One phenylalanine stands out on Clostridium flavodoxin, the target here: the second of an adjacent pair, it projects from a helix into a cradle of side chains from an 85-residue minibinder. All structures and binding effects described below are computed, and none has been measured.

Target sequence: MKTVIIYSTKHEFTKDCSIKLSQKLNGDVELFNLKENNDVKLDQYDNVIIGSPIYMGQILKEIQKFCMENLDKLKDKNIGLFLCGMSEEKKMQEFFNAFPEALLNKSIVKECFGGAFIFKKMNFFEKFIVKRITKSSDDMMKNEEENIDKFAQKFNLIEK

Starting binder: SLEIYRRLEAAIVQALKDLLPNGEPIGAGNAEPVVNAIMRVLHDFGFDDPDKGSDEERQAIAAVIDRAITAAEKYGEEVRKRLAQ

Here is the predicted structure of the unmutated complex.
């Protein structure tokens, strides 16, 4: 079986999670960053994993567009979904708000992998707020690597 | 106009009250959800891109954010005092 991980990223955390996940999945796995290239040929893949950070309650616009434009093809695939963010509460509500219902219903695994707030990647307003509330320019990170393992374990069971 | 900035300030304060209903202190422990809540309000007002406006506009919005955080912190302190009674 052939798998693609389709992702986009702002703080590189989602990219790092996608790489870690690819190393834990069985079979032939390719990574596809929608910020670099949006010409994905889905027909060659049996399994499609879609990942995004969540900002302002939404996944990144390029991921939204990809999901909507490819719904018909994605219905025939084994679907995995992941989100990157630092909030632990209402995880399933974030998925319902972020992805089309058809993908949510088709998905076999949905996990949150944690998130990162990398100071040098922030815009002016974000930097201002962080400095104002923390008195610091330190990066903030929450790694939930066990959820990457859980995702991979569930997804690898399909291969059997 | 000054009215739009006053409405922005009020919206940010309300968003932070909703995020922190028990008056949880704002700090490093909740920085990400606080930043996201404020940026969502900025986005709804069309002010979320700091590079689209003038330096004066950018600083005016930053001043609104600072006042809103101060007001939310003060309100949170009042909530905590009431809960401690």
């Amino acid at each position: 079986m052939k798998t693609v991980i389709i992702y986009s990223t702002k703080h590189e955390f989602t990219k790092d999670c996608s790489i870690k996940l690819s190393q834990k999945l069985n079979g032939d796995v390719e990574l596809f960053n929608l910020k670099e290239n949006n010409d994905v040929k889905l027909d060659q893949y049996d399994n499609v994993i879609i990942g995004s950070p969540i900002y302002m309650g939404q996944i990144l616009k390029e991921i939204q567009k990809f999901c909507m434009e490819n719904l018909d093809k994605l219905k025939d695939k084994n679907i995995g979904l992941f989100l990157c963010g630092m909030s632990e509460e209402k995880k399933m509500q974030e998925f319902f708000n972020a992805f089309p219902e058809a993908l949510l219903n088709k998905s076999i695994v949905k996990e949150c992998f944690g998130g990162a707030f990398i100071f040098k990647k922030m815009n002016f307003f974000e930097k201002f707020i962080v400095k104002r509330i923390t008195k610091s320019s330190d990066d903030m990170m929450k790694n939930e690597e066990e959820n990457i393992d859980k995702f991979a374990q569930k997804f690898n069971l399909i291969e059997k | 106009s000054l009215e739009i900035y006053r409405r922005l300030e009020a919206a940010i304060v309300q968003a932070l009250k909703d995020l922190l209903p028990n008056g949880e202190p704002i700090g490093a422990g909740n920085a990400e959800p606080v930043v996201n809540a404020i940026m969502r309000v900025l986005h709804d007002f069309g002010f979320d891109d700091p590079d689209k406006g003038s330096d004066e506009e950018r600083q005016a919005i930053a001043a609104v954010i600072d006042r809103a955080i101060t007001a939310a912190e003060k309100y949170g302190e009042e909530v905590r005092k009431r809960l401690a009674q």

That residue is target Phe125, which forms a hydrophobic surface with Phe128, Ile129 and Ile133. Binder helices 2 and 3 cover this surface, with helix 2 extending to target Met56 and Phe117, and helix 3 pairing with target Arg132. Each design is compared with the parent sequence, the best so far.

The first design changes Phe47 to Tyr in a loop and Ile65 to Ala in helix 3, and is predicted to be tolerated. Either ring at 47 only grazes target Phe125. Alanine is too short to reach target Phe128 and Ile129 as isoleucine does, while binder Glu32 gains a hydrogen bond to the backbone of target Met86. The lost packing may be dispensable or offset. The parent sequence stays.

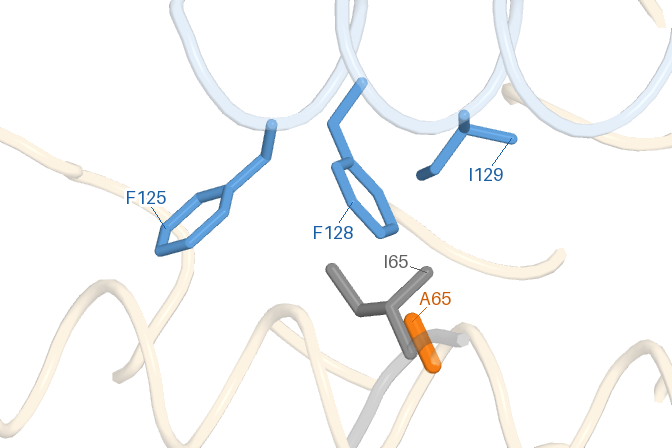
Ile65 to Ala near target Phe125, Phe128 and Ile129, with the old side chain gray, the new one orange and target residues blue. In every panel, a dashed line is a polar contact in that particular model; the text follows the consensus of the predictions, so the two can differ.

Next, Ile69 to Leu and Arg82 to Lys, both in helix 3, leave predicted affinity about the same. Leucine, an isomer of isoleucine, lies against the same target residues, Arg132 and Ile133, and neither basic residue at 82 has a steady partner. Binder Arg40 slips off target Met56. Neither mutation is kept.

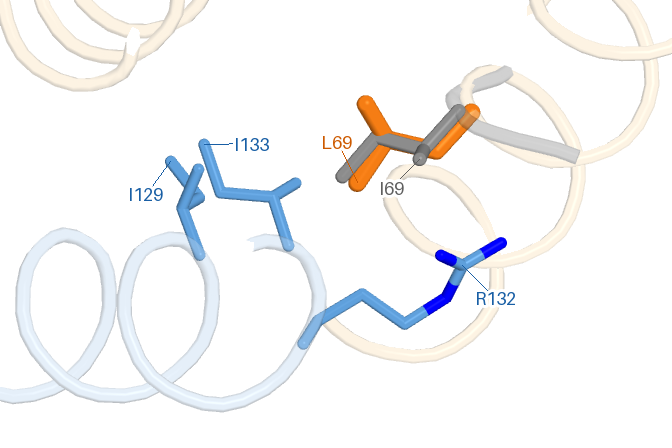
Ile69 to Leu beside target Ile129, Arg132 and Ile133.

With Met39 to Trp and Leu42 to Asn in helix 2, the binder is predicted to bind worse. Flexible methionine fits among target Met56, Phe125 and Glu126, whereas the rigid indole only brushes Glu126. Polar asparagine gives up most of leucine's contact with Phe125. Either change could weaken the hydrophobic center, and both are discarded.

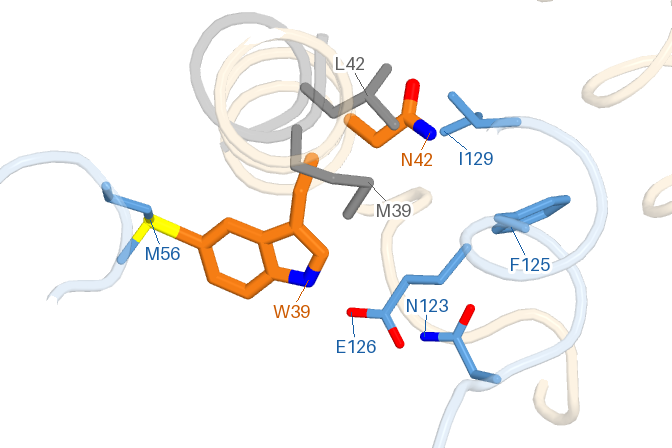
Met39 to Trp and Leu42 to Asn, with target Met56, Phe125, Glu126 and Ile129.

The fourth design combines Pro50 to Leu in a loop with Ile61 to Phe and Ile69 to Trp in helix 3, and is predicted to be severely damaging. In the parent sequence, Pro50 rests on target Asn123, Phe124 and Phe125, Ile61 on Phe125, and Ile69 on Arg132 and Ile133. The mutant cannot be placed reliably on the target, so its contacts are unknown. Added bulk or loss of proline's rigidity may be responsible, and the design is dropped.

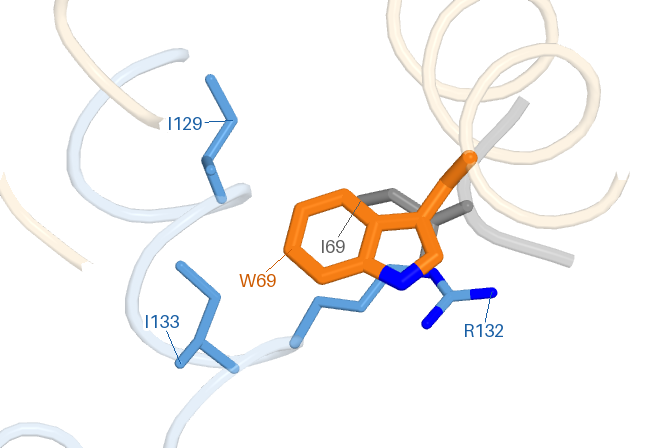
Ile69 to Trp, with target Ile129, Arg132 and Ile133.

Leu20 to Phe in a loop and Pro33 to Ala in helix 2 together outperform the parent sequence in silico. Neither position touches the target steadily, before or after. Nearby, however, binder Glu32 and Asn36 gain hydrogen bonds to the backbones of target Met86 and Met56, respectively. Removing proline may let helix 2 settle differently, although the two mutations are not tested separately. This becomes the parent sequence.

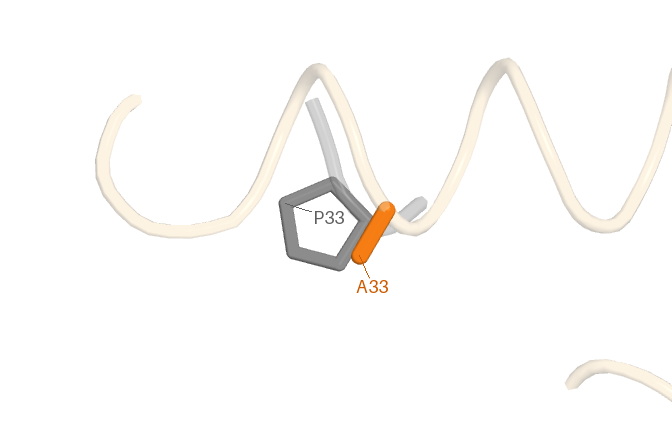
Pro33 to Ala, with no target residue close enough to be drawn.

Predicted affinity increases with Glu32 to Gly and Val35 to Met, both in helix 2. Glycine surrenders the glutamate's hydrogen bond and most of its contact with target Gly85, Met86 and Phe117. Methionine keeps valine's partners, target Phe117, Glu126 and Ile129, and extends to Tyr55 and Val130. Its longer, flexible chain plausibly fills this largely hydrophobic recess better, while glycine may allow a closer approach. Both are carried forward.

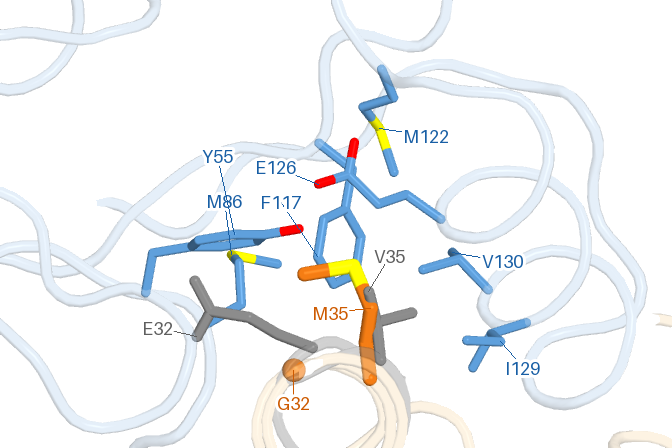
Val35 to Met and Glu32 to Gly among target Tyr55, Met86, Phe117, Ile129 and Val130.

The seventh design changes Gly32 to Glu, Ala33 to Tyr and Met35 to Val in helix 2, and is predicted to bind much worse. Glutamate recovers its bond to target Met86, and tyrosine lies against Ser87 and hydrogen-bonds to Glu94. Valine, however, retreats to target Glu126 and Ile129, and binder Asn36 and Met39 lose their bond and packing, respectively, with target Met56. The new polar contacts apparently cannot compensate, and the parent sequence stands.

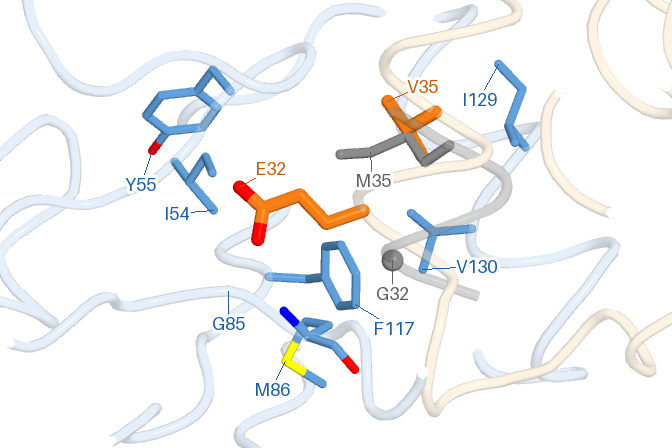
Met35 to Val and Gly32 to Glu, with target Tyr55, Met86, Phe117, Ile129 and Val130.

Ala33 to Tyr and Met35 to Val, now with Gly32 left in place, are expected to hurt badly. Tyrosine leans on target Ser87, which alanine only skims, but valine again misses Tyr55, Phe117 and Val130, and binder Asn36 loses its bond to target Met56. Glu32 is therefore not needed for the decline, though the shorter chain at 35 and the ring at 33 remain confounded. Neither is retained.

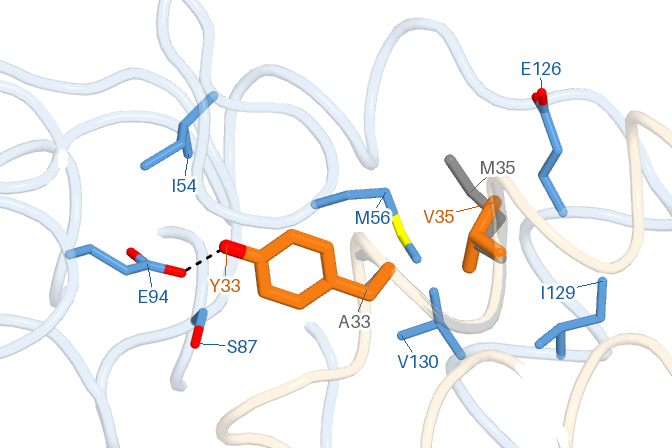
Met35 to Val and Ala33 to Tyr near target Ser87, Glu94, Ile129 and Val130, with the old binder laid onto the new pose.

In helix 3, Ile61 to Trp and Asp66 to Glu make little predicted difference. Tryptophan takes over isoleucine's contact with target Phe125, and glutamate preserves both the packing against Phe128 and the salt bridge to Arg132. Both positions seem to have room for a larger residue of similar chemistry, though neighboring binder Arg58 and Ile65 each lose some contact. The parent sequence is unchanged.

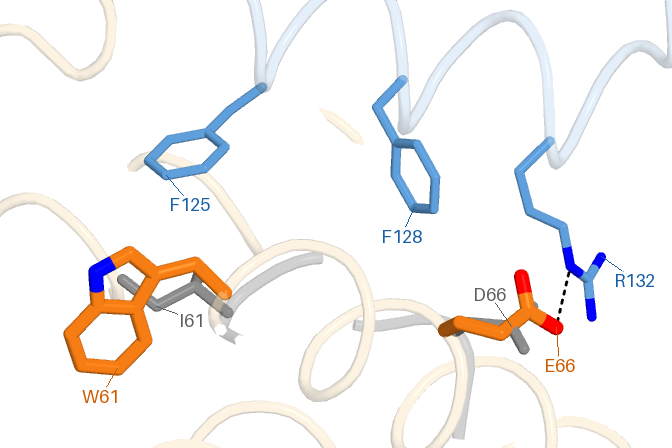
Asp66 to Glu and Ile61 to Trp beside target Phe125, Phe128 and Arg132.

The tenth design, Val13 to Ile in helix 1, Ala28 to Thr in a loop and Ile69 to Leu in helix 3, is predicted to be advantageous. Threonine reaches firmly to target Thr134, which alanine only grazes. Position 13 stays off the interface, and Leu69 keeps the contact with target Arg132. Elsewhere, binder Arg40 gains a hydrogen bond to target Gln58, and binder Asp48 meets target Met56. Threonine is a plausible contributor, but its effect is not isolated. All three enter the parent sequence.

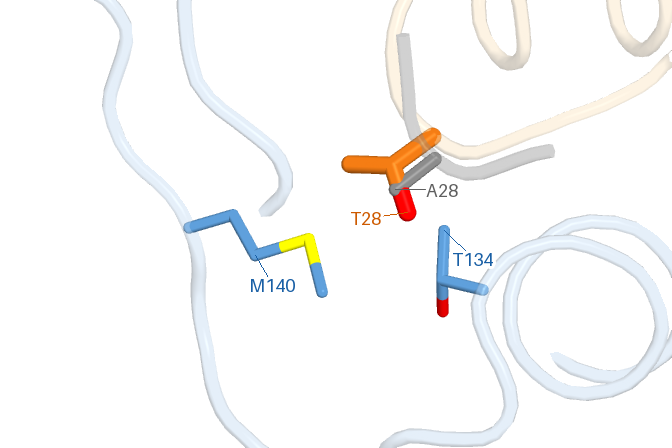
Ala28 to Thr near target Thr134 and Met140.

Predicted affinity decreases sharply with Ala31 to Phe in helix 2 and Glu73 to Trp in helix 3. Alanine tucks against target Phe117 and Ile133; the ring leaves Phe117 and adds Met86 and Val130. Tryptophan forfeits the salt bridge to target Arg132 and finds no steady partner. Binder Leu19 and Phe20, which in the parent sequence hold target Lys91 through a backbone hydrogen bond and packing, both let go. Crowding, lost charge pairing or both could explain the result, and the design is set aside.

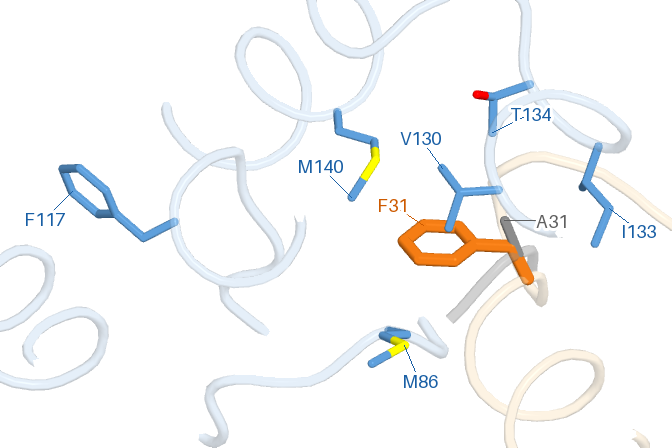
Ala31 to Phe among target Met86, Phe117, Val130 and Ile133.

Gly29 to Tyr in a loop, with Met35 to Arg and Arg40 to Met in helix 2, underperforms greatly in silico. The backbone hydrogen bond at 29 shifts from target Glu88 to Ser87. Arginine at 35 loses target Ile129 and brings charge into hydrophobic surroundings, probably a poor match despite nearby Glu126. Met40 still touches target Met56 but loses the bond to Gln58. The links from binder Gly32 to target Met86 and from Leu19 and Phe20 to target Lys91 also disappear. None is kept.

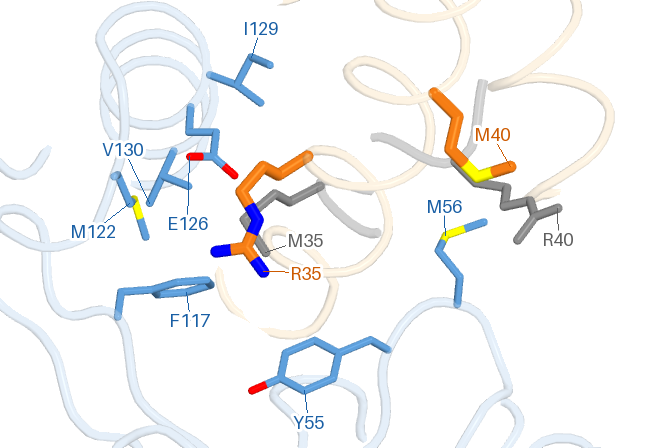
Met35 to Arg and Arg40 to Met, with target Met56, Glu126, Ile129 and Val130.

The next design takes loop residue Thr28 to Leu, Ala31 to Tyr in helix 2 and Asp66 to His in helix 3, and is predicted to be highly damaging. Leucine stays on target Thr134, and tyrosine adds contact with Val130 and a hydrogen bond to the Ala116 backbone. Histidine trades the salt bridge with target Arg132 for a hydrogen bond. The binder's links to target Lys91 and Glu88 are lost, suggesting, as with phenylalanine, that a ring at 31 displaces this edge of the interface. The parent sequence remains.

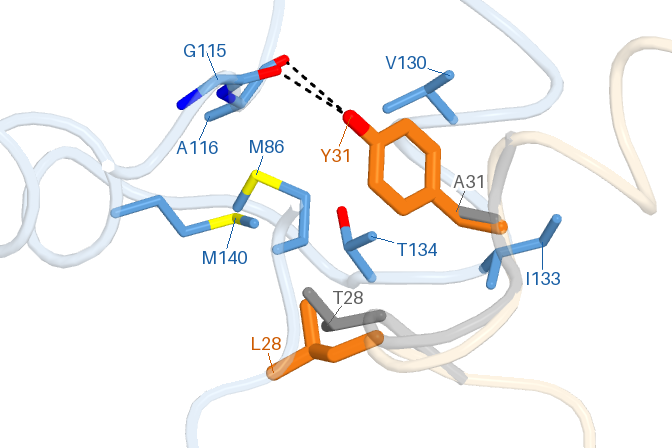
Ala31 to Tyr and Thr28 to Leu near target Ala116, Val130, Ile133 and Thr134, with the old binder laid onto the new pose.

Thr28 to Glu in the loop, with Ala33 to Ser and Met35 to Val in helix 2, lowers predicted affinity steeply. Glutamate keeps target Thr134 and adds Met140, while serine hydrogen-bonds to Ser87 and the Glu88 backbone. Yet valine retains only target Ile129, losing Glu126 and Val130, and the Lys91 contacts and the bond from binder Gly29 to target Glu88 vanish. A shorter residue at 35 again accompanies a large decline, and the design is discarded.

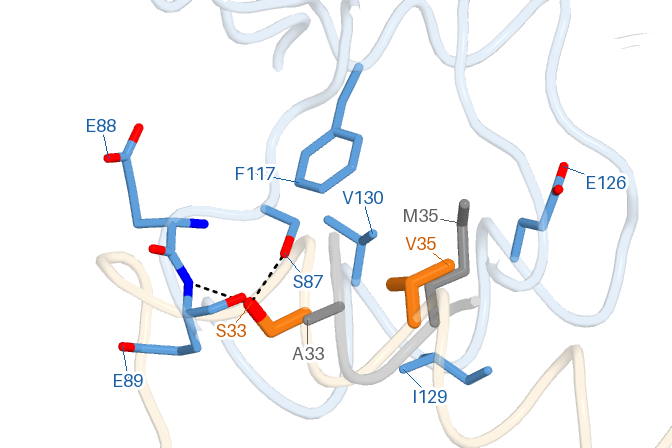
Met35 to Val and Ala33 to Ser, with target Ser87, Glu88, Ile129 and Val130.

Arg40 to Ala in helix 2 and Phe47 to Leu in a loop are expected to hurt considerably. Alanine reaches neither target Met56, which arginine lies against, nor Gln58, its hydrogen-bond partner. Position 47 only brushes target Phe125 either way, though leucine might alter the binder's own packing. The distant Lys91 and Glu88 links also go, which the local changes do not readily explain. Neither mutation is adopted.

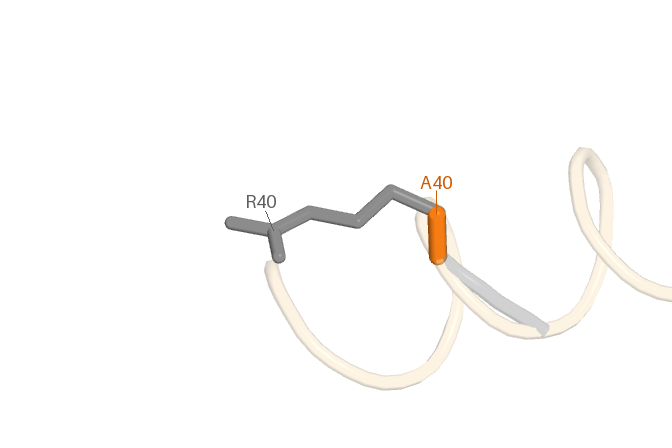
Arg40 to Ala, with the old binder laid onto the new pose and no target residue close enough to be drawn.

With Arg40 to Gln in helix 2, Pro50 to Val in a loop and Arg58 to Tyr in helix 3, the design is predicted to bind far worse. Glutamine loses target Met56 and Gln58, valine loses Phe124, and tyrosine loses Phe125. The Lys91 and Glu88 links are also absent. Each substitution thins the interface, so the cost may be shared, and none is retained.

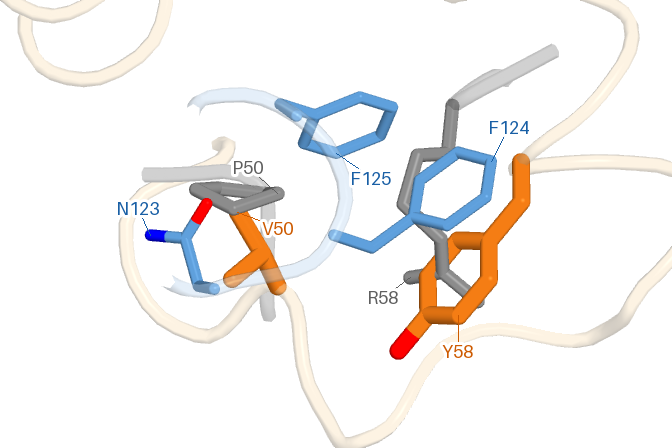
Pro50 to Val and Arg58 to Tyr beside target Asn123, Phe124 and Phe125.

The best design overall is the tenth, which has a confidently modelled interface and is predicted to bind far better than the start. It carries Val13 to Ile, Leu20 to Phe, Ala28 to Thr, Glu32 to Gly, Pro33 to Ala, Val35 to Met and Ile69 to Leu.

Final binder: SLEIYRRLEAAIIQALKDLFPNGEPIGTGNAGAVMNAIMRVLHDFGFDDPDKGSDEERQAIAAVIDRALTAAEKYGEEVRKRLAQ

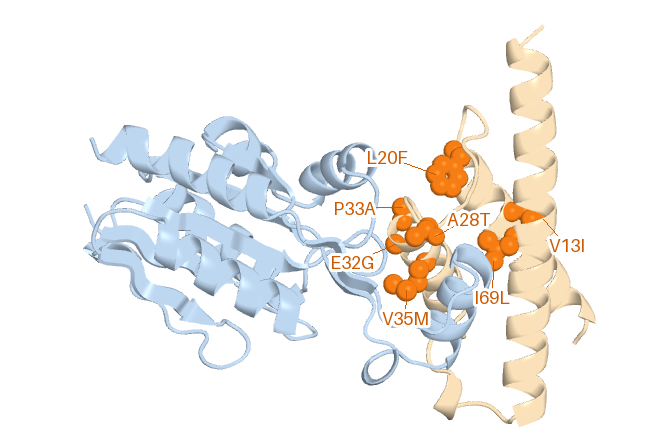
The whole final complex, with the target pale blue, the binder pale orange and side chains that differ from the start as orange spheres.

For this target, the predictions favor nonpolar cover over Phe125 and Ile129, supplied by binder Met35, Met39, Leu42 and Pro50, with a hydrophobic residue at 61. A long, flexible, uncharged chain at 35 is the most consistent preference. Small residues at 31 to 33 appear to let helix 2 approach closely, so that the binder backbone at 29, 32 and 33 bonds to target Glu88, Met86 and Ser87. Around this core, the favored design sets Thr28 against target Thr134, Phe20 against Lys91, Asn36 and Arg40 against Met56 and Gln58, and acids at 66 and 73 against Arg132.

The predictions disfavor rings at 31, 33 and 39, a short or charged residue at 35, and replacement of Arg40, Pro50 or the acids with other chemistry. Because these mutations come in groups, each preference is an inference. Extra hydrogen bonds alone are not expected to make up for lost hydrophobic fit.